The target is F47D12.3, an uncharacterized protein from Caenorhabditis elegans. Its site is a largely helical surface where valines, alanines and aromatic rings form a nonpolar patch bordered by charged side chains.

Target sequence: MVNELSFNCEDAWLNLFVGGEMYPVQVKTLMNPTTCGSYFRDVVKVSDAAIKVRGVQWDTAPNHIKFRVDIDRDGVLFRHVLQYLRNGKLTSLPDDIFTLESLVAEAEFFGLEKYREMLKKKLWKLTGKRQYYACYEDSD

Starting binder, a minibinder of 91 residues: SELLRAILELIGAMRAIQRLADRNKNNEKLYETLLKVLREIGNYYFRAYEEHMREFGMPSEETRRAAEEFDRVHDEVLDNVERKLEEARRQ

The two are predicted to dock like this:
Amino acid sequence: MVNELSFNCEDAWLNLFVGGEMYPVQVKTLMNPTTCGSYFRDVVKVSDAAIKVRGVQWDTAPNHIKFRVDIDRDGVLFRHVLQYLRNGKLTSLPDDIFTLESLVAEAEFFGLEKYREMLKKKLWKLTGKRQYYACYEDSD
Amino acid sequence: SELLRAILELIGAMRAIQRLADRNKNNEKLYETLLKVLREIGNYYFRAYEEHMREFGMPSEETRRAAEEFDRVHDEVLDNVERKLEEARRQ
Repeated sequence: MVNELSFNCEDAWLNLFVGGEMYPVQVKTLMNPTTCGSYFRDVVKVSDAAIKVRGVQWDTAPNHIKFRVDIDRDGVLFRHVLQYLRNGKLTSLPDDIFTLESLVAEAEFFGLEKYREMLKKKLWKLTGKRQYYACYEDSD
Repeated sequence: SELLRAILELIGAMRAIQRLADRNKNNEKLYETLLKVLREIGNYYFRAYEEHMREFGMPSEETRRAAEEFDRVHDEVLDNVERKLEEARRQ
């Protein structure tokens, strides 16, 4: 009886290539149920299948054998996304309005709904812009 | 069974490939990588099925139904990603 490819993949590392920058990250960070979106779950699922069909193991495979994920997004902004995946709601948000607006687009791309709402709330506090639904009851 | 579980896991992976391809517009390199994995998944599946036939004979009804689903999904996802690659190459 041989074990299935029962990857102890949560401690394994994966290289994400975002905007030409390489981001080594643990699989458990990408799979954290409180922060992860479907995008990163799908990346891990595809990577796991690729490793399985190649007959290697997550914990012993060289990085060049693992599924390389090339993401055509801004690598500098991705540093913020990755910190959110690590820290969740405790992550620090930048104060720069332009950067916050750019990160909203990134959060939407990666399907990170909670992060998107955190970013929009901070934008509202900085800009004074109302939520679309806030004033429907008080029309003058 | 081992074959059934492998088939179901690979179907899930192929659907993840489809979702990744759908979310990433005009990303030629990603589509090329996904196609390579799709082909490797197909070859792994063929070998696993043949090995099962040789060692144990006809798979269960449940496994055969999963294999039919695998064939359908693999064809669909392969066509989808190939189309996206062609579109990306044209700009």

All structures here are computed, and every verdict on binding is a prediction drawn from a modeled interface, not a measurement.

At the outset, the binder's first helix lies along the target from Tyr39 to Val46, while its second meets target Ala50, Val53, Arg54 and Phe67. Each variant carries mutations in the binder and is compared with the reference, the best design so far.

Q: What happens with alanine in place of Leu20 and aspartate in place of Val37?

A: The pair is predicted to diminish binding sharply. In the reference, binder Leu20 nestles among target Tyr39, Asp42, Val43 and Val46, and binder Val37 rests on target Ala50 and Phe67. The variant cannot be placed reliably on the target. Shrinking one nonpolar side chain and putting a charge at the other could each spoil the fit.

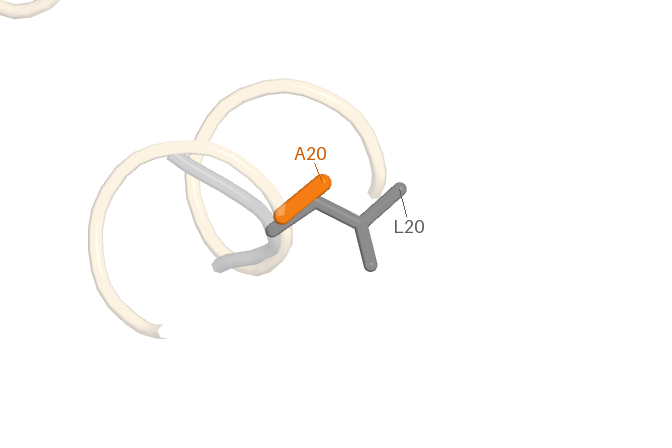
Alanine in place of Leu20, with the earlier binder overlaid on the new pose; close-ups show old side chains in gray, new ones in orange and any target residues in blue. These views use one predicted model apiece and draw its polar contacts as dashes; some don't hold up in repeat predictions, and the text doesn't count them.

Q: What about glutamate in place of Gly12, serine in place of Asn24, aspartate in place of Asn27 and arginine in place of Phe56?

A: The predicted effect is neutral, so the reference stays. Glu12 in the first helix gains a salt bridge to target Lys45. In the loop, Ser24 loses the hydrogen bond to target Tyr39, and position 27 shifts its hydrogen bond from the backbone of target Asp70 to that of Asp72. Arg56 has no lasting partner. Binder Thr33 and Val37 also leave target Phe67, so gains and losses may cancel.

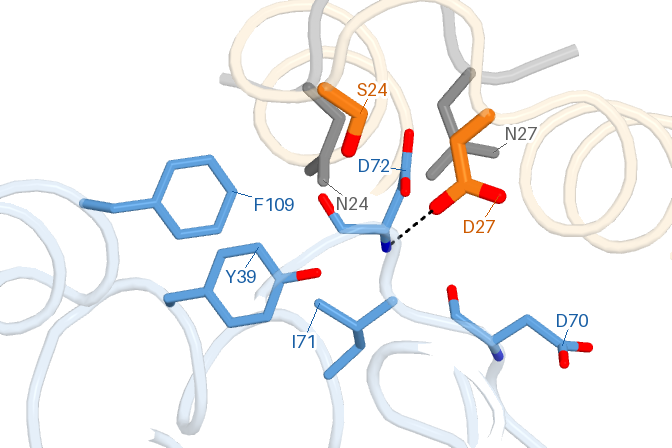
Aspartate in place of Asn27 and serine in place of Asn24, with target Tyr39, Asp70 and Asp72.

Q: How does aspartate in place of Arg47 fare?

A: It performs about the same in silico and is set aside. Arg47, on the second helix, only grazes target Val53, and aspartate makes no consistent contact. The position seems too peripheral for its charge to matter.

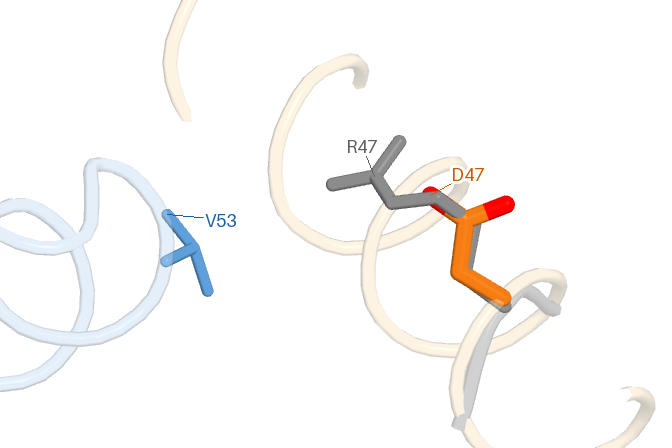
Aspartate in place of Arg47, with target Val53.

Q: What follows from glutamate in place of Lys36 and phenylalanine in place of Tyr44?

A: The pair is computed to be favorable, and this variant becomes the reference. On the second helix, Lys36 holds a positive charge near target Arg54, whereas Glu36 forms a salt bridge with it. Either ring at position 44 leans on target Val53. Turning repulsion into attraction is a plausible explanation, though the mutations are not tested separately.

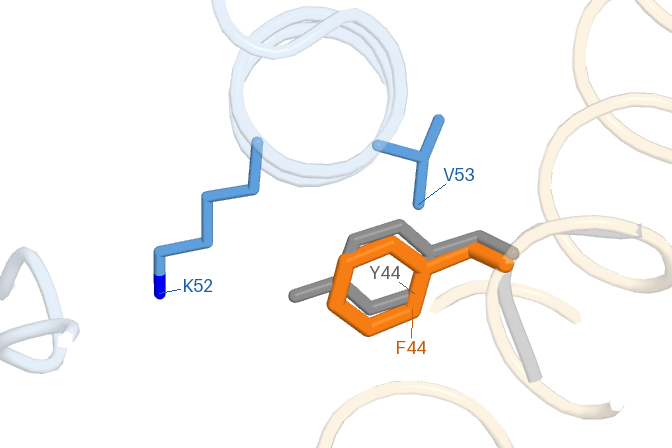
Phenylalanine in place of Tyr44, with target Lys52 and Val53.

Q: Suppose the binder has lysine in place of Arg19, tyrosine in place of Leu20, histidine in place of Asn24 and phenylalanine in place of Ile41?

A: It is far less likely to bind, by the model, and is dropped. In the reference, Arg19 pairs with target Asp42, Leu20 fills the patch beside it, Asn24 bonds to target Tyr39, and Ile41 skims target Ala49 and Val53. No dependable arrangement emerges afterward. The added rings may crowd the interface, but no single mutation can be blamed.

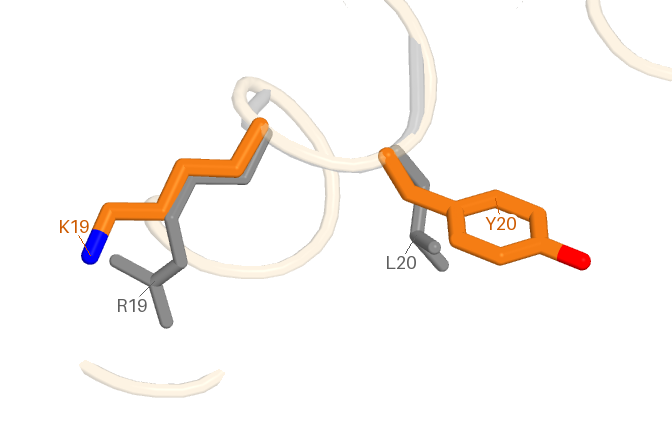
Tyrosine in place of Leu20 and lysine in place of Arg19, with the earlier binder overlaid on the new pose.

Q: What is the effect of aspartate in place of Glu9 and methionine in place of Glu40?

A: The predicted effect is strongly negative, and both glutamates stay. Glu9 on the first helix forms a salt bridge with target Lys52, as Glu40 on the second does with target Arg54. The variant's position is too uncertain to assign contacts. Aspartate has a shorter reach and methionine has no charge, so either pairing could be lost.

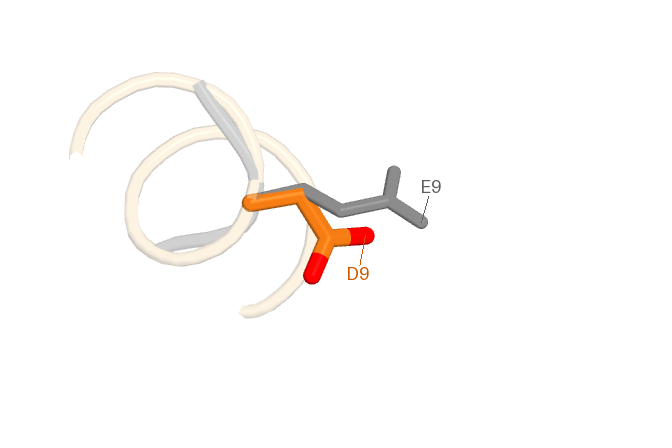
Aspartate in place of Glu9, with the earlier binder superimposed on the new pose.

Q: How do glutamate in place of Gly12 and tyrosine in place of Phe44 compare with the reference?

A: Predicted binding is essentially unchanged, and neither is kept. This time Glu12 merely brushes target Lys45, as glycine does. Tyr44 retains target Val53, touches Leu5 and adds a hydrogen bond to Glu4. These extra contacts near the start of the target chain apparently add little.

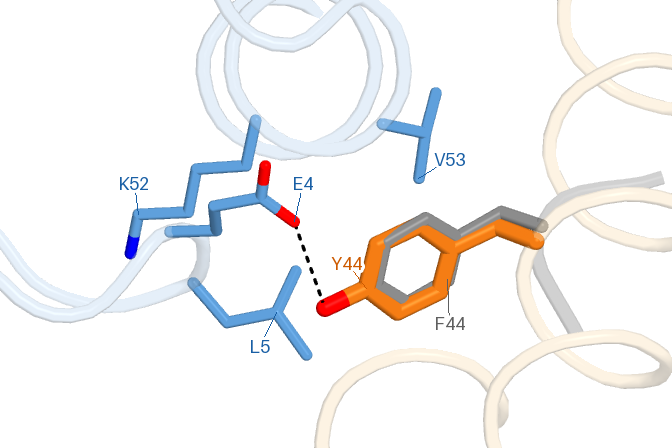
Tyrosine in place of Phe44, with target Glu4, Leu5, Lys52 and Val53.

Q: And glutamine in place of Gly12, on its own?

A: This is computed to be neutral, leaving the reference as it is. Like glycine, glutamine hardly reaches target Lys45. Position 12 appears to have room for a longer polar side chain without profiting from it.

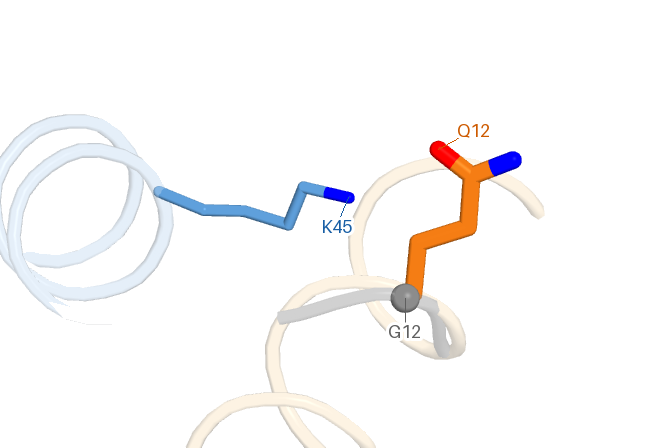
Glutamine in place of Gly12, with target Lys45.

Q: What comes of lysine in place of Arg19, tyrosine in place of Leu20, tyrosine in place of Asn24 and methionine in place of Val37?

A: The variant underperforms badly in silico and is discarded. The original residues engage target Asp42, Tyr39, the neighboring valines and Phe67, while their replacements yield no trustworthy complex. Lys19 and Tyr20 have now appeared together in two large predicted losses. A bulky, polar-tipped ring may fit poorly where leucine sits, although other mutations accompany it both times.

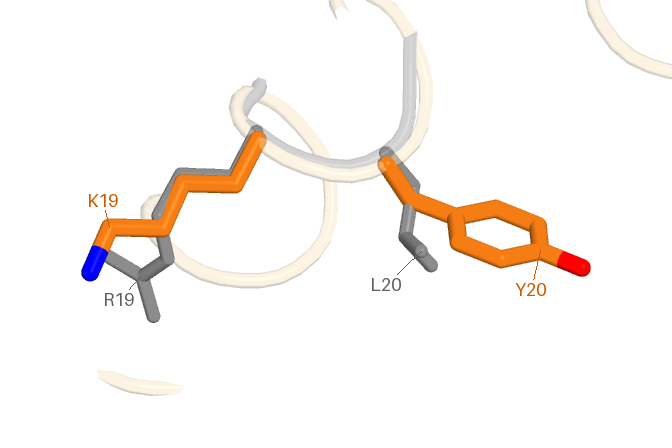
Tyrosine in place of Leu20 and lysine in place of Arg19, with the earlier binder superimposed on this variant's pose.

Q: What does alanine in place of Arg23 do?

A: The binder is about as likely to bind, by the model, and arginine stays. Arg23, at the end of the first helix, hydrogen-bonds to target Ser38 and lies against Tyr39. Alanine keeps only the contact with the ring. The bond may be dispensable, or offset by new ones from binder Glu2 and Arg5 to target Asn3 and Ser6.

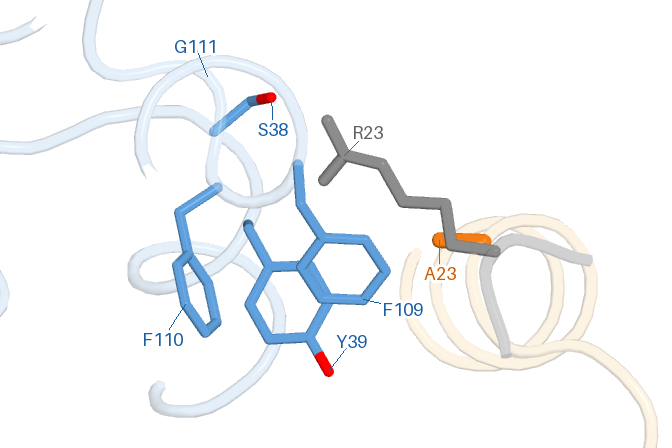
Alanine in place of Arg23, with target Ser38, Tyr39 and Phe109.

Q: How about aspartate in place of Asn24?

A: This mutation is predicted to boost binding and joins the reference. The loop residue trades its hydrogen bond to target Tyr39 for contact with Phe109, while binder Arg23 loses its bond to target Ser38. Aspartate keeps asparagine's size and adds a negative charge. The gain belongs to this mutation, but the contacts do not clearly explain it.

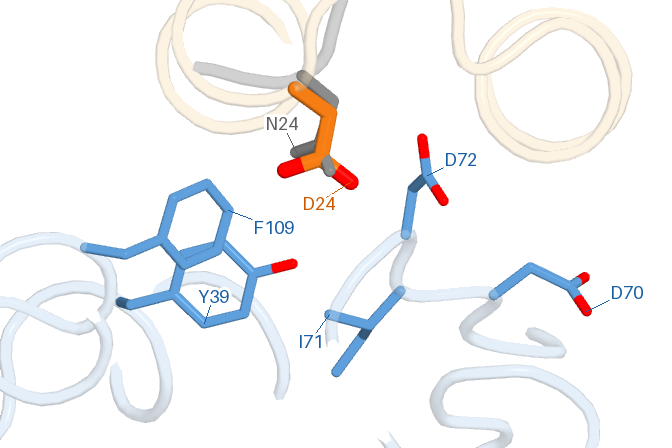
Aspartate in place of Asn24, with target Tyr39, Asp70, Asp72 and Phe109.

Q: What results from leucine in place of Thr33 and tyrosine in place of Phe44?

A: The variant ties with the reference in silico and is not adopted. Leu33, on the second helix, covers target Phe67 as threonine does. Tyr44 again bonds to target Glu4, and binder Asp24 picks up a hydrogen bond to target Tyr39. Additional hydrogen bonds need not help, perhaps because they replace bonds to water.

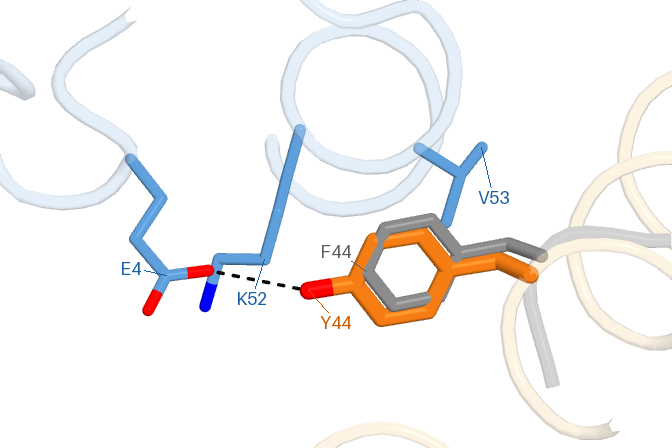
Tyrosine in place of Phe44, with target Glu4, Lys52 and Val53.

Q: What if there is tryptophan in place of Glu2 and aspartate in place of Leu30?

A: The combination is computed to be highly unfavorable and is rejected. Glu2 only glances off target Val2, and Leu30 off target Asp70, yet the variant finds no convincing placement. Such light contacts do not account for the loss. Aspartate early in the second helix might repel target Asp70 or disturb the binder's own packing, and the tryptophan could also contribute.

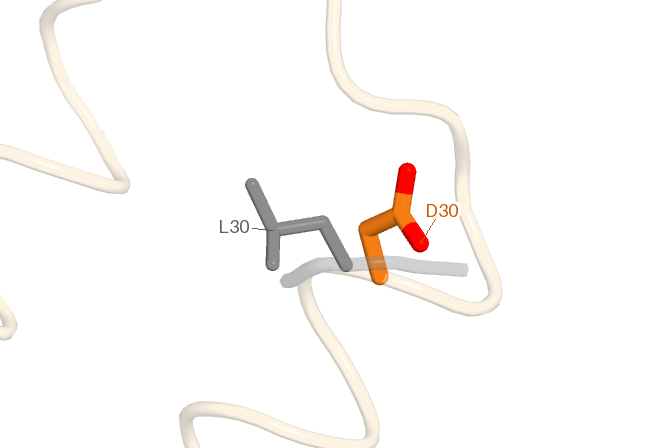
Aspartate in place of Leu30, with the earlier binder overlaid on the new pose.

Q: How does the binder fare with tyrosine in place of Phe44, valine in place of Met53, glutamate in place of Met58 and phenylalanine in place of His74?

A: It outperforms the reference in silico, and all four mutations carry forward. Tyr44 lies against target Lys52 as well as Val53, which phenylalanine already touches. Positions 53, 58 and 74, in the second helix, the following loop and the third helix, have no persistent target contact before or after. Since other variants restoring Tyr44 are neutral, these positions may help through the binder's own fold, but the credit cannot be divided.

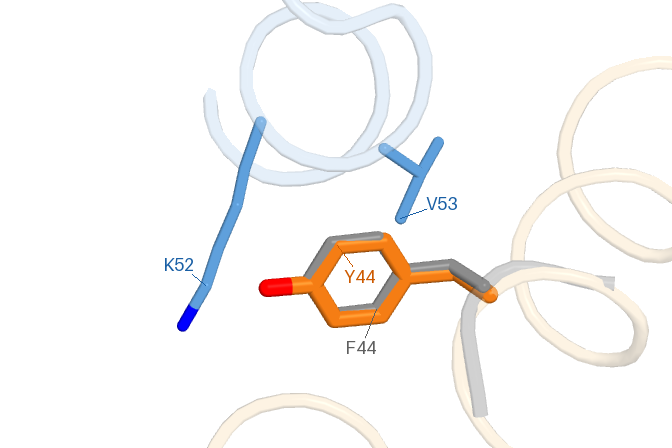
Tyrosine in place of Phe44, with target Lys52 and Val53.

Q: What about lysine in place of Arg39, tyrosine in place of Phe46, leucine in place of Arg64 and glutamine in place of Asp71?

A: No appreciable change in binding is predicted, so the reference stands. Neither the old nor the new side chains, on the second and third helices, engage the target steadily, which fits the result.

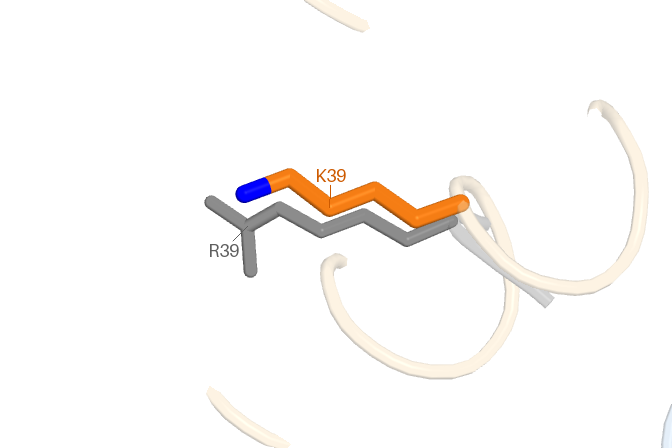
Lysine in place of Arg39 on the binder.

Q: What happens with asparagine in place of Asp22?

A: The predicted effect is negligible, and the mutation is left behind. Neither residue at this first-helix position holds on to the target. Elsewhere, binder Arg5 and Lys29 gain salt bridges to target Glu4 and Asp70, while binder Leu34 slips off target Phe67, with no evident net benefit.

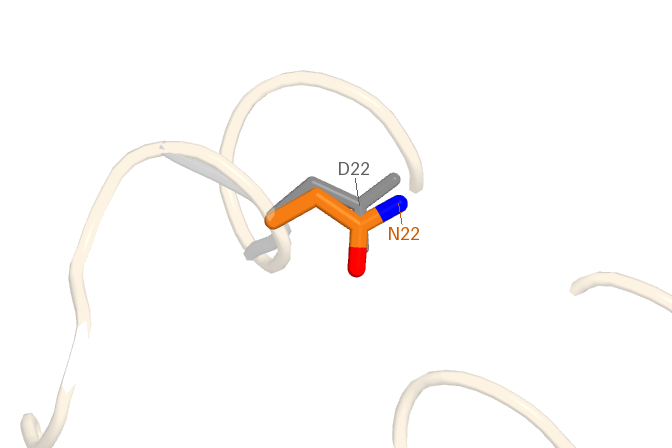
Asparagine in place of Asp22 on the binder.

Q: What do leucine in place of Thr33 and lysine in place of Arg39 do together?

A: They are computed to make little difference and are not kept. Leu33 reaches target Val69 in addition to Phe67, and position 39 remains uninvolved. However, binder Leu34 and Val37 lose their hold on Phe67, and binder Glu9 loses its salt bridge to target Lys52. The larger leucine may simply redistribute the packing.

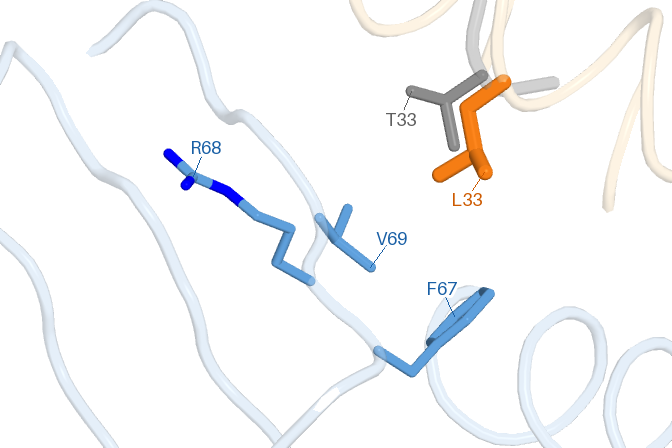
Leucine in place of Thr33, with target Phe67, Arg68 and Val69.

The best design overall is the reference that carries aspartate in place of Asn24, glutamate in place of Lys36, valine in place of Met53, glutamate in place of Met58 and phenylalanine in place of His74, with position 44 back at its original tyrosine. It far outperforms the starting binder in silico, and its interface is modeled with confidence.

Final sequence: SELLRAILELIGAMRAIQRLADRDKNNEKLYETLLEVLREIGNYYFRAYEEHVREFGEPSEETRRAAEEFDRVFDEVLDNVERKLEEARRQ

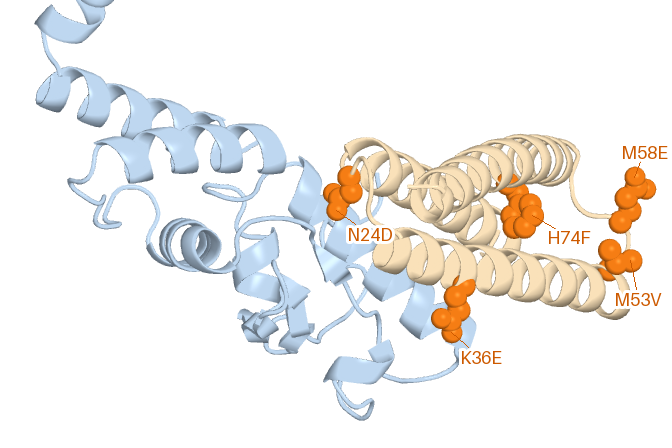
The whole final complex, with the target in pale blue, the binder in pale orange and side chains that differ from the start as orange spheres.

The predictions favor a binder that lays two helices across this target's nonpolar patch. On the first, Leu20 sits among target Tyr39, Val43 and Val46, supported by Ala16 and Ile17. On the second, Thr33, Leu34 and Val37 gather on target Phe67, and an aromatic ring at position 44 covers target Val53.

Around that center, they favor complementary charges: binder Glu9 for target Lys52, Arg19 for target Asp42, and Glu36 and Glu40 for target Arg54. Aspartate is preferred to asparagine at loop position 24, the only gain traced to a single mutation. Binder positions 12, 22, 23 and 47 tolerate the replacements tried.

The predictions argue against shrinking or enlarging Leu20, putting a charge at Leu30 or Val37, and shortening Glu9 or neutralizing Glu40, though each of these warnings comes from mutations made in combination.